# Side-chain recognition between a minibinder and an ArsR-type protein

A tryptophan lay at the heart of the binding site on the target, an HTH ArsR-type domain-containing protein, where side chains from two helices of a 92-residue minibinder converged on it.

Target sequence: MNADEMDAVFAALASEPRRRILDVLKKEPGCNVNRVAEFFDEMGRVAVLKHIDVLEAANLVISEKSGRERLLWFNPVPVHMIYDRWTTEFSAVWAGKLARMKYRLESAPIPIATKKRGASRG

Starting binder sequence: SIEEAYRQFERAAYEVIELFEEVNNLINRLLRDSPERREEYLAMRREFNEILDRFEVIVEVGWMLLASEEDREVQEFFDEMDRRHREILENQ

In silico complex, binder last:
Amino acid sequence: MNADEMDAVFAALASEPRRRILDVLKKEPGCNVNRVAEFFDEMGRVAVLKHIDVLEAANLVISEKSGRERLLWFNPVPVHMIYDRWTTEFSAVWAGKLARMKYRLESAPIPIATKKRGASRG
Amino acid sequence: SIEEAYRQFERAAYEVIELFEEVNNLINRLLRDSPERREEYLAMRREFNEILDRFEVIVEVGWMLLASEEDREVQEFFDEMDRRHREILENQ
């Protein structure tokens, strides 16, 4: 999964309604759009469909035609790929990014620092 | 095993959320105490928030893979992460 595909999965999962849709599909695999919409009092079928389209574009939902219906399944593969990246990268790499940021902030008062000009180096 | 994976995820998440809280507090202090460098520290806050957003998604991914209706300890862990994440954003 490349960086653009990874960003799309992150963006799709950063929405509480979309995460609820995935929960529905985990419990009721193969249900149609109308059935999914029944779980939401606060938004109509059109809004649910737009969320499903975002999830499908991120490969988190797989759809299959059965007659005139569009049947829906949760695809957990991108979720597992993010989890695997977390256990190998985030606990080491992202914590490292935060630690480096902390170091920069704690070292901020450098006597000769300049704002924007590519400061001279000592 | 699944239990070992959960424990590793839990431990890593607690270490990382604590670091987020420390850095958030540091940025807050520097913005208050060094207004002449405000633009620089606000840029760091934006970068910090981008990293924090990815952490939130990763916690939600962990919830989707590891949570169980019958494991209350696991549910309480994820609720704790969500609460601390929200507090970080509210304290900016």
């Amino acid at each position: 999964m490349n960086a653009d595909e990874m960003d799309a999965v992150f963006a799709a999962l950063a929405s509480e309604p979309r995460r609820r849709i995935l929960d529905v599909l985990k419990k009721e695999p193969g249900c149609n759009v109308n059935r999914v919409a029944e779980f939401f009092d606060e938004m109509g079928r059109v809004a649910v469909l737009k969320h499903i389209d975002v999830l499908e574009a991120a490969n988190l939902v797989i759809s299959e035609k059965s007659g005139r219906e569009r049947l829906l399944w949760f695809n957990p593969v991108p979720v597992h790929m993010i989890y695997d990246r977390w256990t190998t990268e985030f606990s080491a790499v992202w914590a490292g990014k935060l630690a480096r940021m902390k170091y920069r902030l704690e070292s901020a008062p450098i006597p000769i620092a300049t704002k924007k000009r590519g400061a001279s180096r000592g | 095993s699944i239990e070992e994976a959960y424990r590793q995820f839990e431990r890593a998440a607690y270490e990382v959320i604590e670091l987020f809280e420390e850095v958030n507090n540091l940025i807050n202090r520097l913005l208050r105490d060094s207004p002449e460098r405000r633009e620089e520290y606000l840029a760091m806050r934006r970068e910090f928030n981008e990293i924090l957003d990815r952490f939130e998604v990763i916690v939600e991914v962990g919830w989707m893979l590891l949570a169980s209706e019958e494991d209350r300890e696991v549910q309480e862990f994820f609720d704790e992460m969500d609460r601390r994440h929200r507090e970080i954003l509210e304290n900016q």

This residue, target Trp86, belonged to a hydrophobic surface extending from Phe10 and Leu13 to Leu98, Met101 and Leu105, bordered by charged side chains. All structures and binding outcomes described here were computed by a model, and none was measured experimentally. Each variant was compared with the parent sequence, meaning the best design up to that point.

## Arg37Phe

Arg37Phe left predicted affinity essentially unchanged. The binder's loop arginine had rested against target Ala108, but the variant could not be placed reliably enough to show what phenylalanine did there.

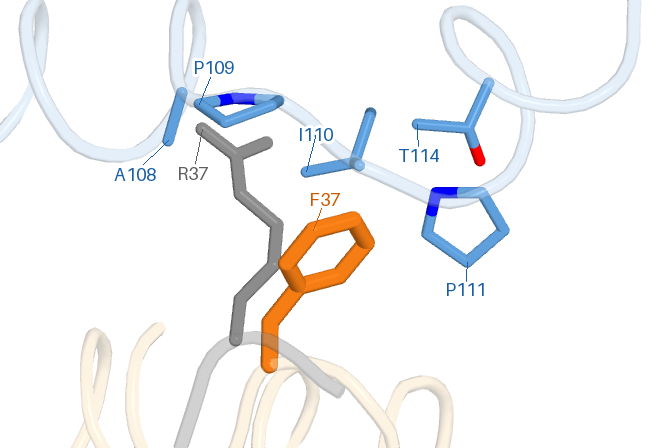
Arg37Phe, with the old side chain in gray, the new one in orange and target residues, including Ala108, Pro109 and Pro111, in blue. In every panel, a dashed line is a polar contact in that particular model; only those that persist from model to model count as bonds in the text.

## Glu60Asp

With Glu60Asp, the binder was about as likely to bind as before, by the model. Glu60, on the binder's second helix, had formed a salt bridge with target Arg19. Aspartate kept the charge on a shorter arm, but the modelled arrangement was too uncertain to tell whether the bridge survived.

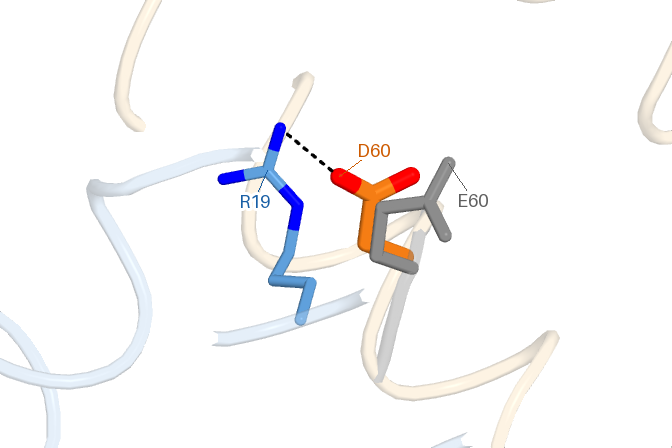
Glu60Asp beside target Arg19.

## Ala13Arg and Met44Arg

Together, Ala13Arg and Met44Arg were predicted to destabilize the complex. Binder Ala13 had grazed target Trp86, and Met44 had lain against target Leu105. Bulky charges may have suited these nonpolar neighbors poorly, although no dependable structure emerged and neither mutation was tried alone.

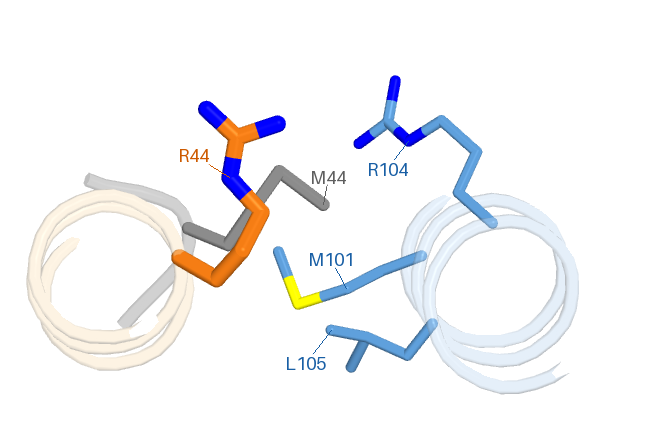
Met44Arg with target Met101, Arg104 and Leu105.

## Glu60Trp

Glu60Trp was expected to enhance affinity greatly. In place of the salt bridge, the indole lay among target Leu13, Arg19, Leu22 and Val79 and donated a hydrogen bond to target Asp23. Binder Met64, which had covered those leucines and the valine, now leaned on target Lys26. A broad ring with one polar group probably covered this partly hydrophobic hollow better. The variant became the parent sequence.

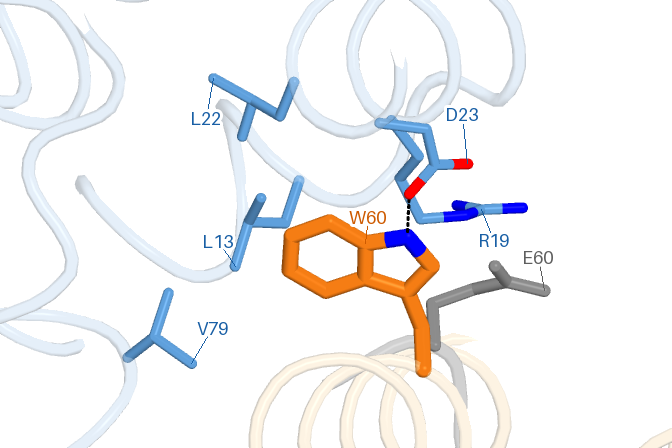
Glu60Trp among target Leu13, Arg19, Leu22, Asp23 and Val79.

## Val57Ile and Trp60Glu

Combining Val57Ile with Trp60Glu made binding less likely, by the model. Ile57 kept valine's contacts with target Phe10 and Leu13 and added Ala14, whereas Glu60 touched only target Arg19. Loss of the indole's packing and hydrogen bond was the likelier cause, though the mutations were not separated.

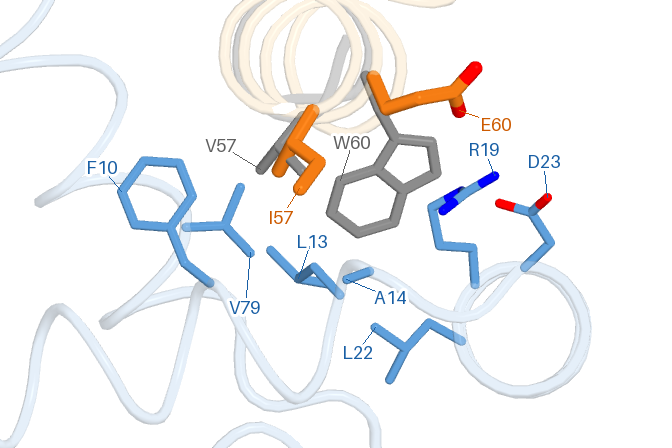
Val57Ile and Trp60Glu facing target Phe10, Leu13, Ala14, Arg19 and Asp23.

## Ile27Phe and Val57Met

Reduced affinity was expected from Ile27Phe with Val57Met. On the binder's first helix, Phe27 reached target Met101 as well as Leu105, while Met57 stayed on target Phe10 and Leu13. However, binder Arg54 lost its salt bridge to target Asp7, and binder Ile58 left Phe10. The longer methionine may have crowded its neighbors, but Phe27 could also have contributed.

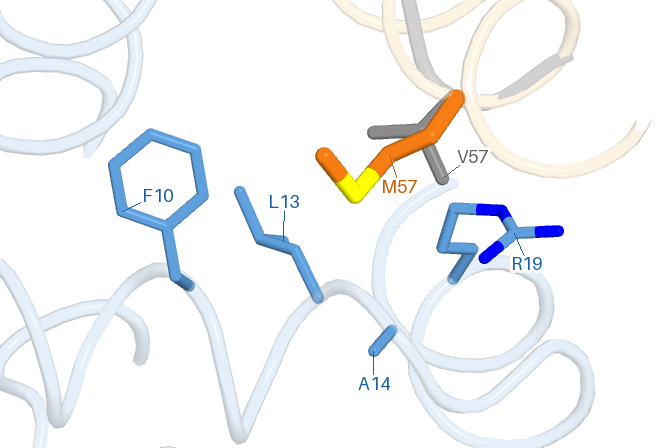
Val57Met with target Phe10, Leu13, Ala14 and Arg19.

## Ala12Glu

Ala12Glu was predicted neither to stabilize nor to destabilize the complex. This first-helix position traded contact with target Trp86 for Phe90, and binder Trp60 lost its hydrogen bond to target Asp23. The parent sequence was retained.

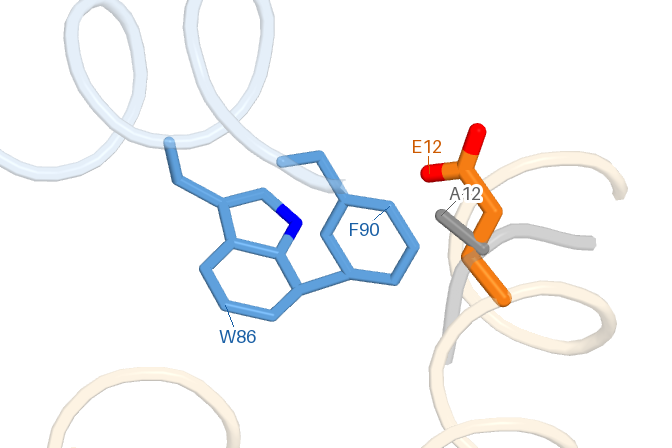
Ala12Glu near target Trp86 and Phe90.

## Ala12Glu and Trp63Arg

Pairing Ala12Glu with Trp63Arg was expected to enhance affinity. Glu12 now accepted a hydrogen bond from target Trp86, which alanine had merely touched. Binder Trp63 had brushed target Asp23, and arginine found no lasting partner. Since Ala12Glu alone had been neutral, Trp63Arg appeared to matter, by itself or in combination, although its contacts did not show why. Both mutations were carried forward.

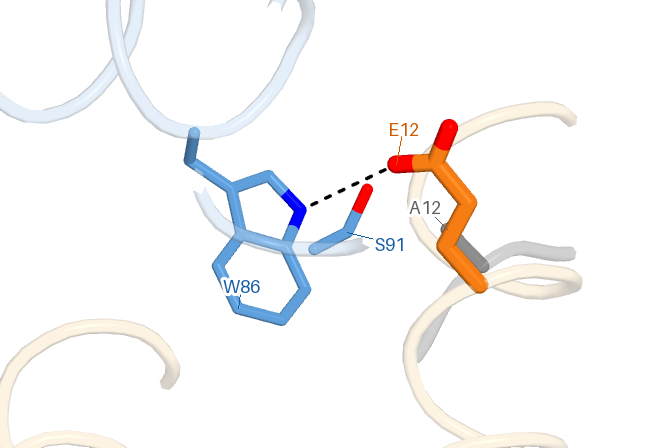
Ala12Glu near target Trp86 and Ser91.

## Val57Ala

Val57Ala was predicted to destabilize the complex severely. Valine had spanned target Phe10, Leu13 and Ala14, but alanine reached only Leu13. Binder Phe9 and Glu12 also lost their hold on target Trp86, suggesting that the small branched side chain helped seat both helices.

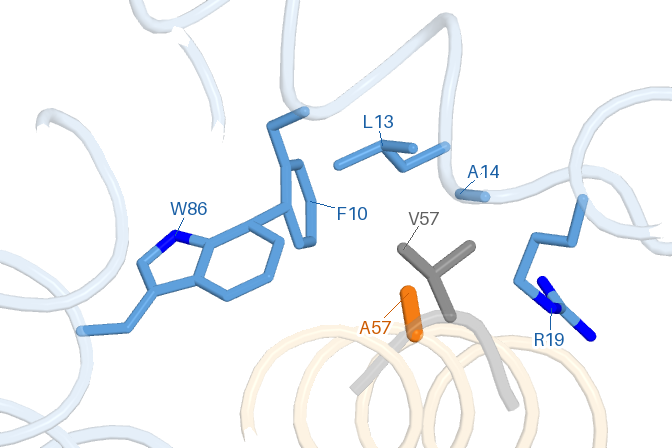
Val57Ala with target Phe10, Leu13, Ala14 and Trp86.

## Leu26Glu

Leu26Glu made no appreciable difference to expected affinity. Both side chains lay against target Leu105 from the first helix, so glutamate's methylene groups may have supplied enough nonpolar surface.

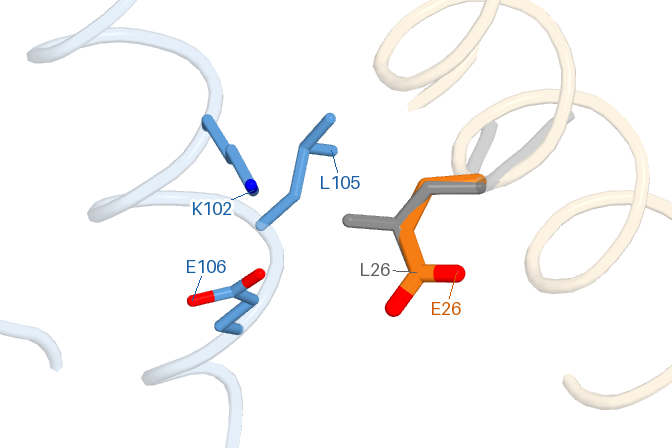
Leu26Glu beside target Lys102, Leu105 and Glu106.

## Met64Asp

Predicted stability held steady with Met64Asp. Aspartate kept the backbone hydrogen bond to target Lys26 and replaced methionine's packing against Lys26 and Phe74 with a salt bridge to that lysine. The lost packing and the nearby negative charge of target Asp23 plausibly cancelled any gain.

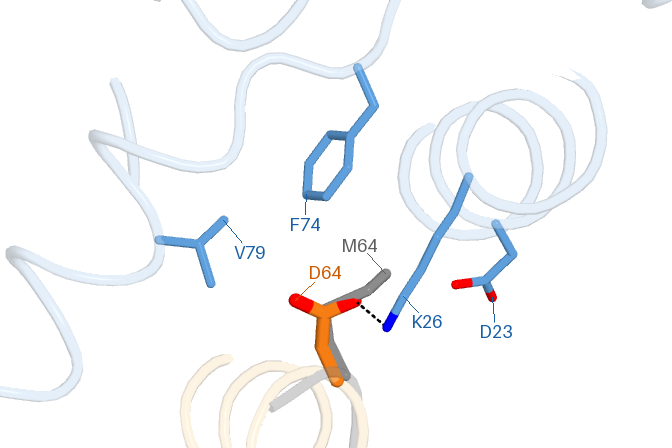
Met64Asp with target Asp23, Lys26 and Phe74.

## Val61Trp and Leu65Lys

The variant carrying Val61Trp and Leu65Lys was far less likely to bind, by the model. Late in the second helix, Trp61 added target Phe74, Pro76 and His80 to valine's partners, Val79 and Tyr83. Lys65 kept target Tyr83 but gave up Val79 and His80. Binder Glu12 and Phe55 also disengaged from target Trp86. An oversized ring, a charge on a largely nonpolar patch, or both may have unseated the binder.

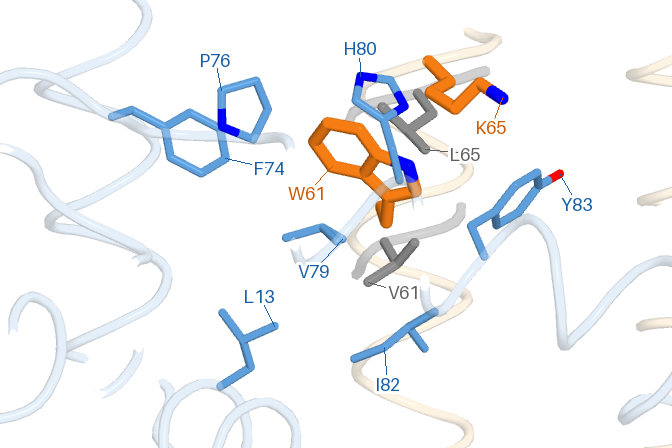
Val61Trp and Leu65Lys facing target Phe74, Pro76, Val79, His80 and Tyr83.

## Val23Ile

Val23Ile was expected to leave affinity much as it was. The larger first-helix side chain reached target Leu98 in addition to Met101 and Lys102. Binder Phe48 meanwhile lost Leu98, so one contact may simply have replaced another.

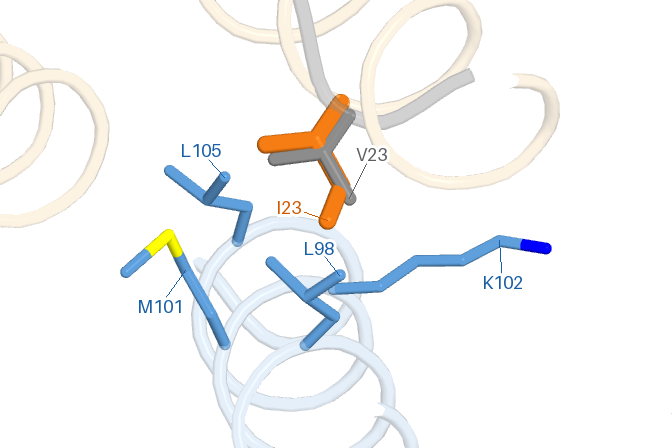
Val23Ile among target Leu98, Met101 and Lys102.

## Met64Leu

By the model, Met64Leu made binding neither more nor less likely. Leucine still touched target Lys26 and Phe74, without the backbone hydrogen bond, and took over target Val79 from binder Trp60. Like aspartate, it pointed to a tolerant position.

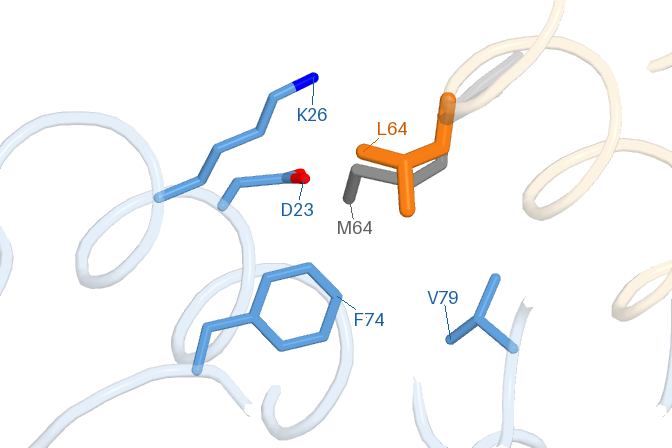
Met64Leu with target Lys26, Phe74 and Val79.

## Leu66Tyr

A less stable complex was predicted for Leu66Tyr. Tyrosine preserved leucine's contact with target Tyr83 and added a hydrogen bond to it. Yet binder Glu12 lost its bond to target Trp86, and binder Leu65 slipped off target Val79. Accommodating the ring apparently cost more than the new bond returned.

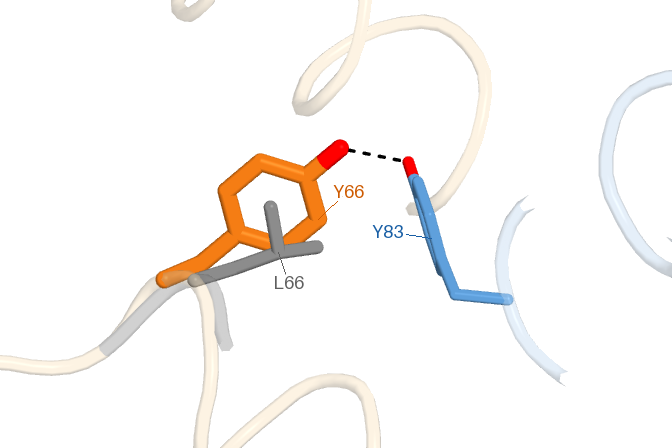
Leu66Tyr beside target Tyr83.

## Phe48Ser

Phe48Ser was predicted to stabilize the complex substantially. From the second helix, phenylalanine had touched target Leu98 and Met101, whereas serine kept only Met101. The first helix gained contacts: binder Glu12, Glu15 and Val23 settled against target Trp86, Ala95 and Leu98, respectively. Removing the ring may have let that helix fit more closely, outweighing a lost salt bridge between binder Glu47 and target Arg104. This variant became the parent sequence.

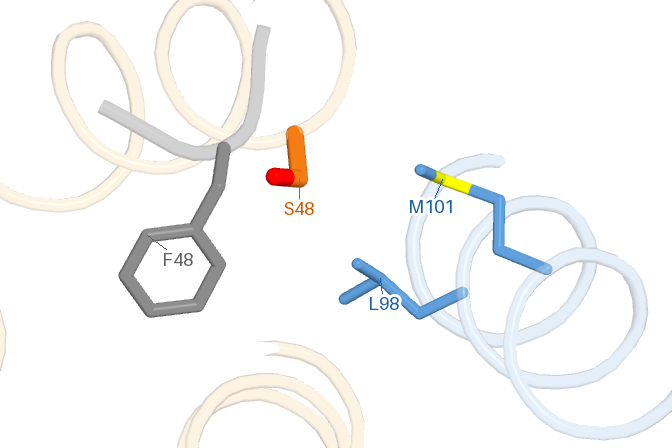
Phe48Ser with target Leu98 and Met101.

## Glu47Val

Expected affinity hardly moved with Glu47Val. Glutamate had leaned on target Met101, which the shorter valine only skimmed. With its salt bridge already gone, this second-helix position probably had little to lose.

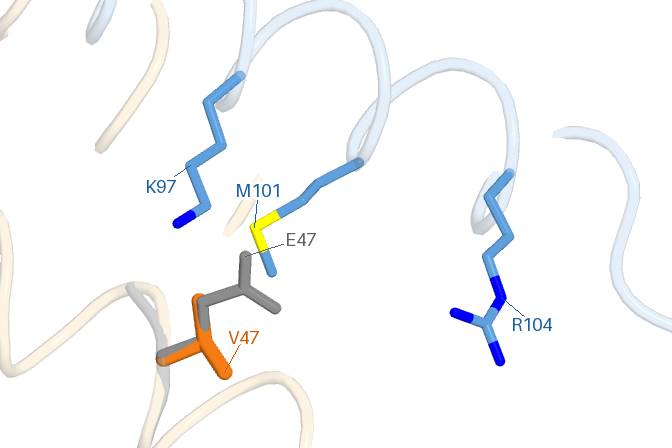
Glu47Val near target Lys97, Met101 and Arg104.

## Arg54Gly

Arg54Gly was expected to reduce affinity sharply. Arginine had paired with target Asp7 and stretched along target Phe10 and Trp94, rings that glycine scarcely reached. Binder Glu12 and Val16 also parted from target Trp86. Beyond removing both charge and packing, glycine may have loosened the second helix.

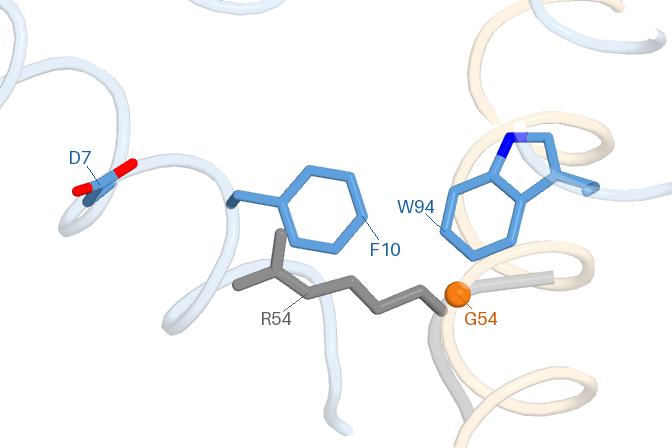
Arg54Gly with target Asp7, Phe10 and Trp94.

## The final design and what the target favored

The best design overall was the Phe48Ser variant, which also carried Ala12Glu, Glu60Trp and Trp63Arg. By the model, it was far more likely to bind than the starting design.

Final binder sequence: SIEEAYRQFEREAYEVIELFEEVNNLINRLLRDSPERREEYLAMRRESNEILDRFEVIVWVGRMLLASEEDREVQEFFDEMDRRHREILENQ

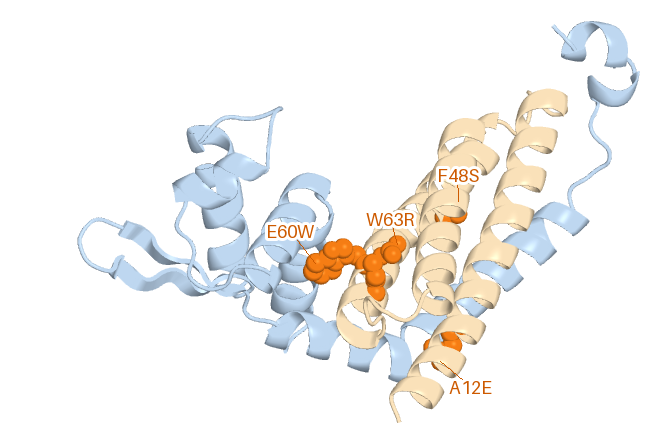
The final complex, with the target in pale blue, the binder in pale orange and the side chains from Ala12Glu, Phe48Ser, Glu60Trp and Trp63Arg as orange spheres.

The predictions favored an interface anchored by the binder's second helix: tryptophan at 60 for the hollow around target Leu13, Leu22 and Asp23, valine at 57 against target Phe10 and Leu13, and arginine at 54 to engage target Asp7 and the adjacent rings. They preferred serine to phenylalanine at 48, with the first helix running along the target from Trp86 to Leu105. Glutamate at 12 was favored in company with arginine at 63, while binder positions 23, 26, 47 and 64 tolerated the substitutions tried.

The predictions disfavored trimming binder positions 54 or 57 and placing tyrosine at 66. They also went against the paired additions of bulk or positive charge at 13 and 44, 27 and 57, and 61 and 65. Several unfavorable variants gained local contacts while loosening those at target Trp86, suggesting that the fit of both helices mattered more than the reach of any one side chain.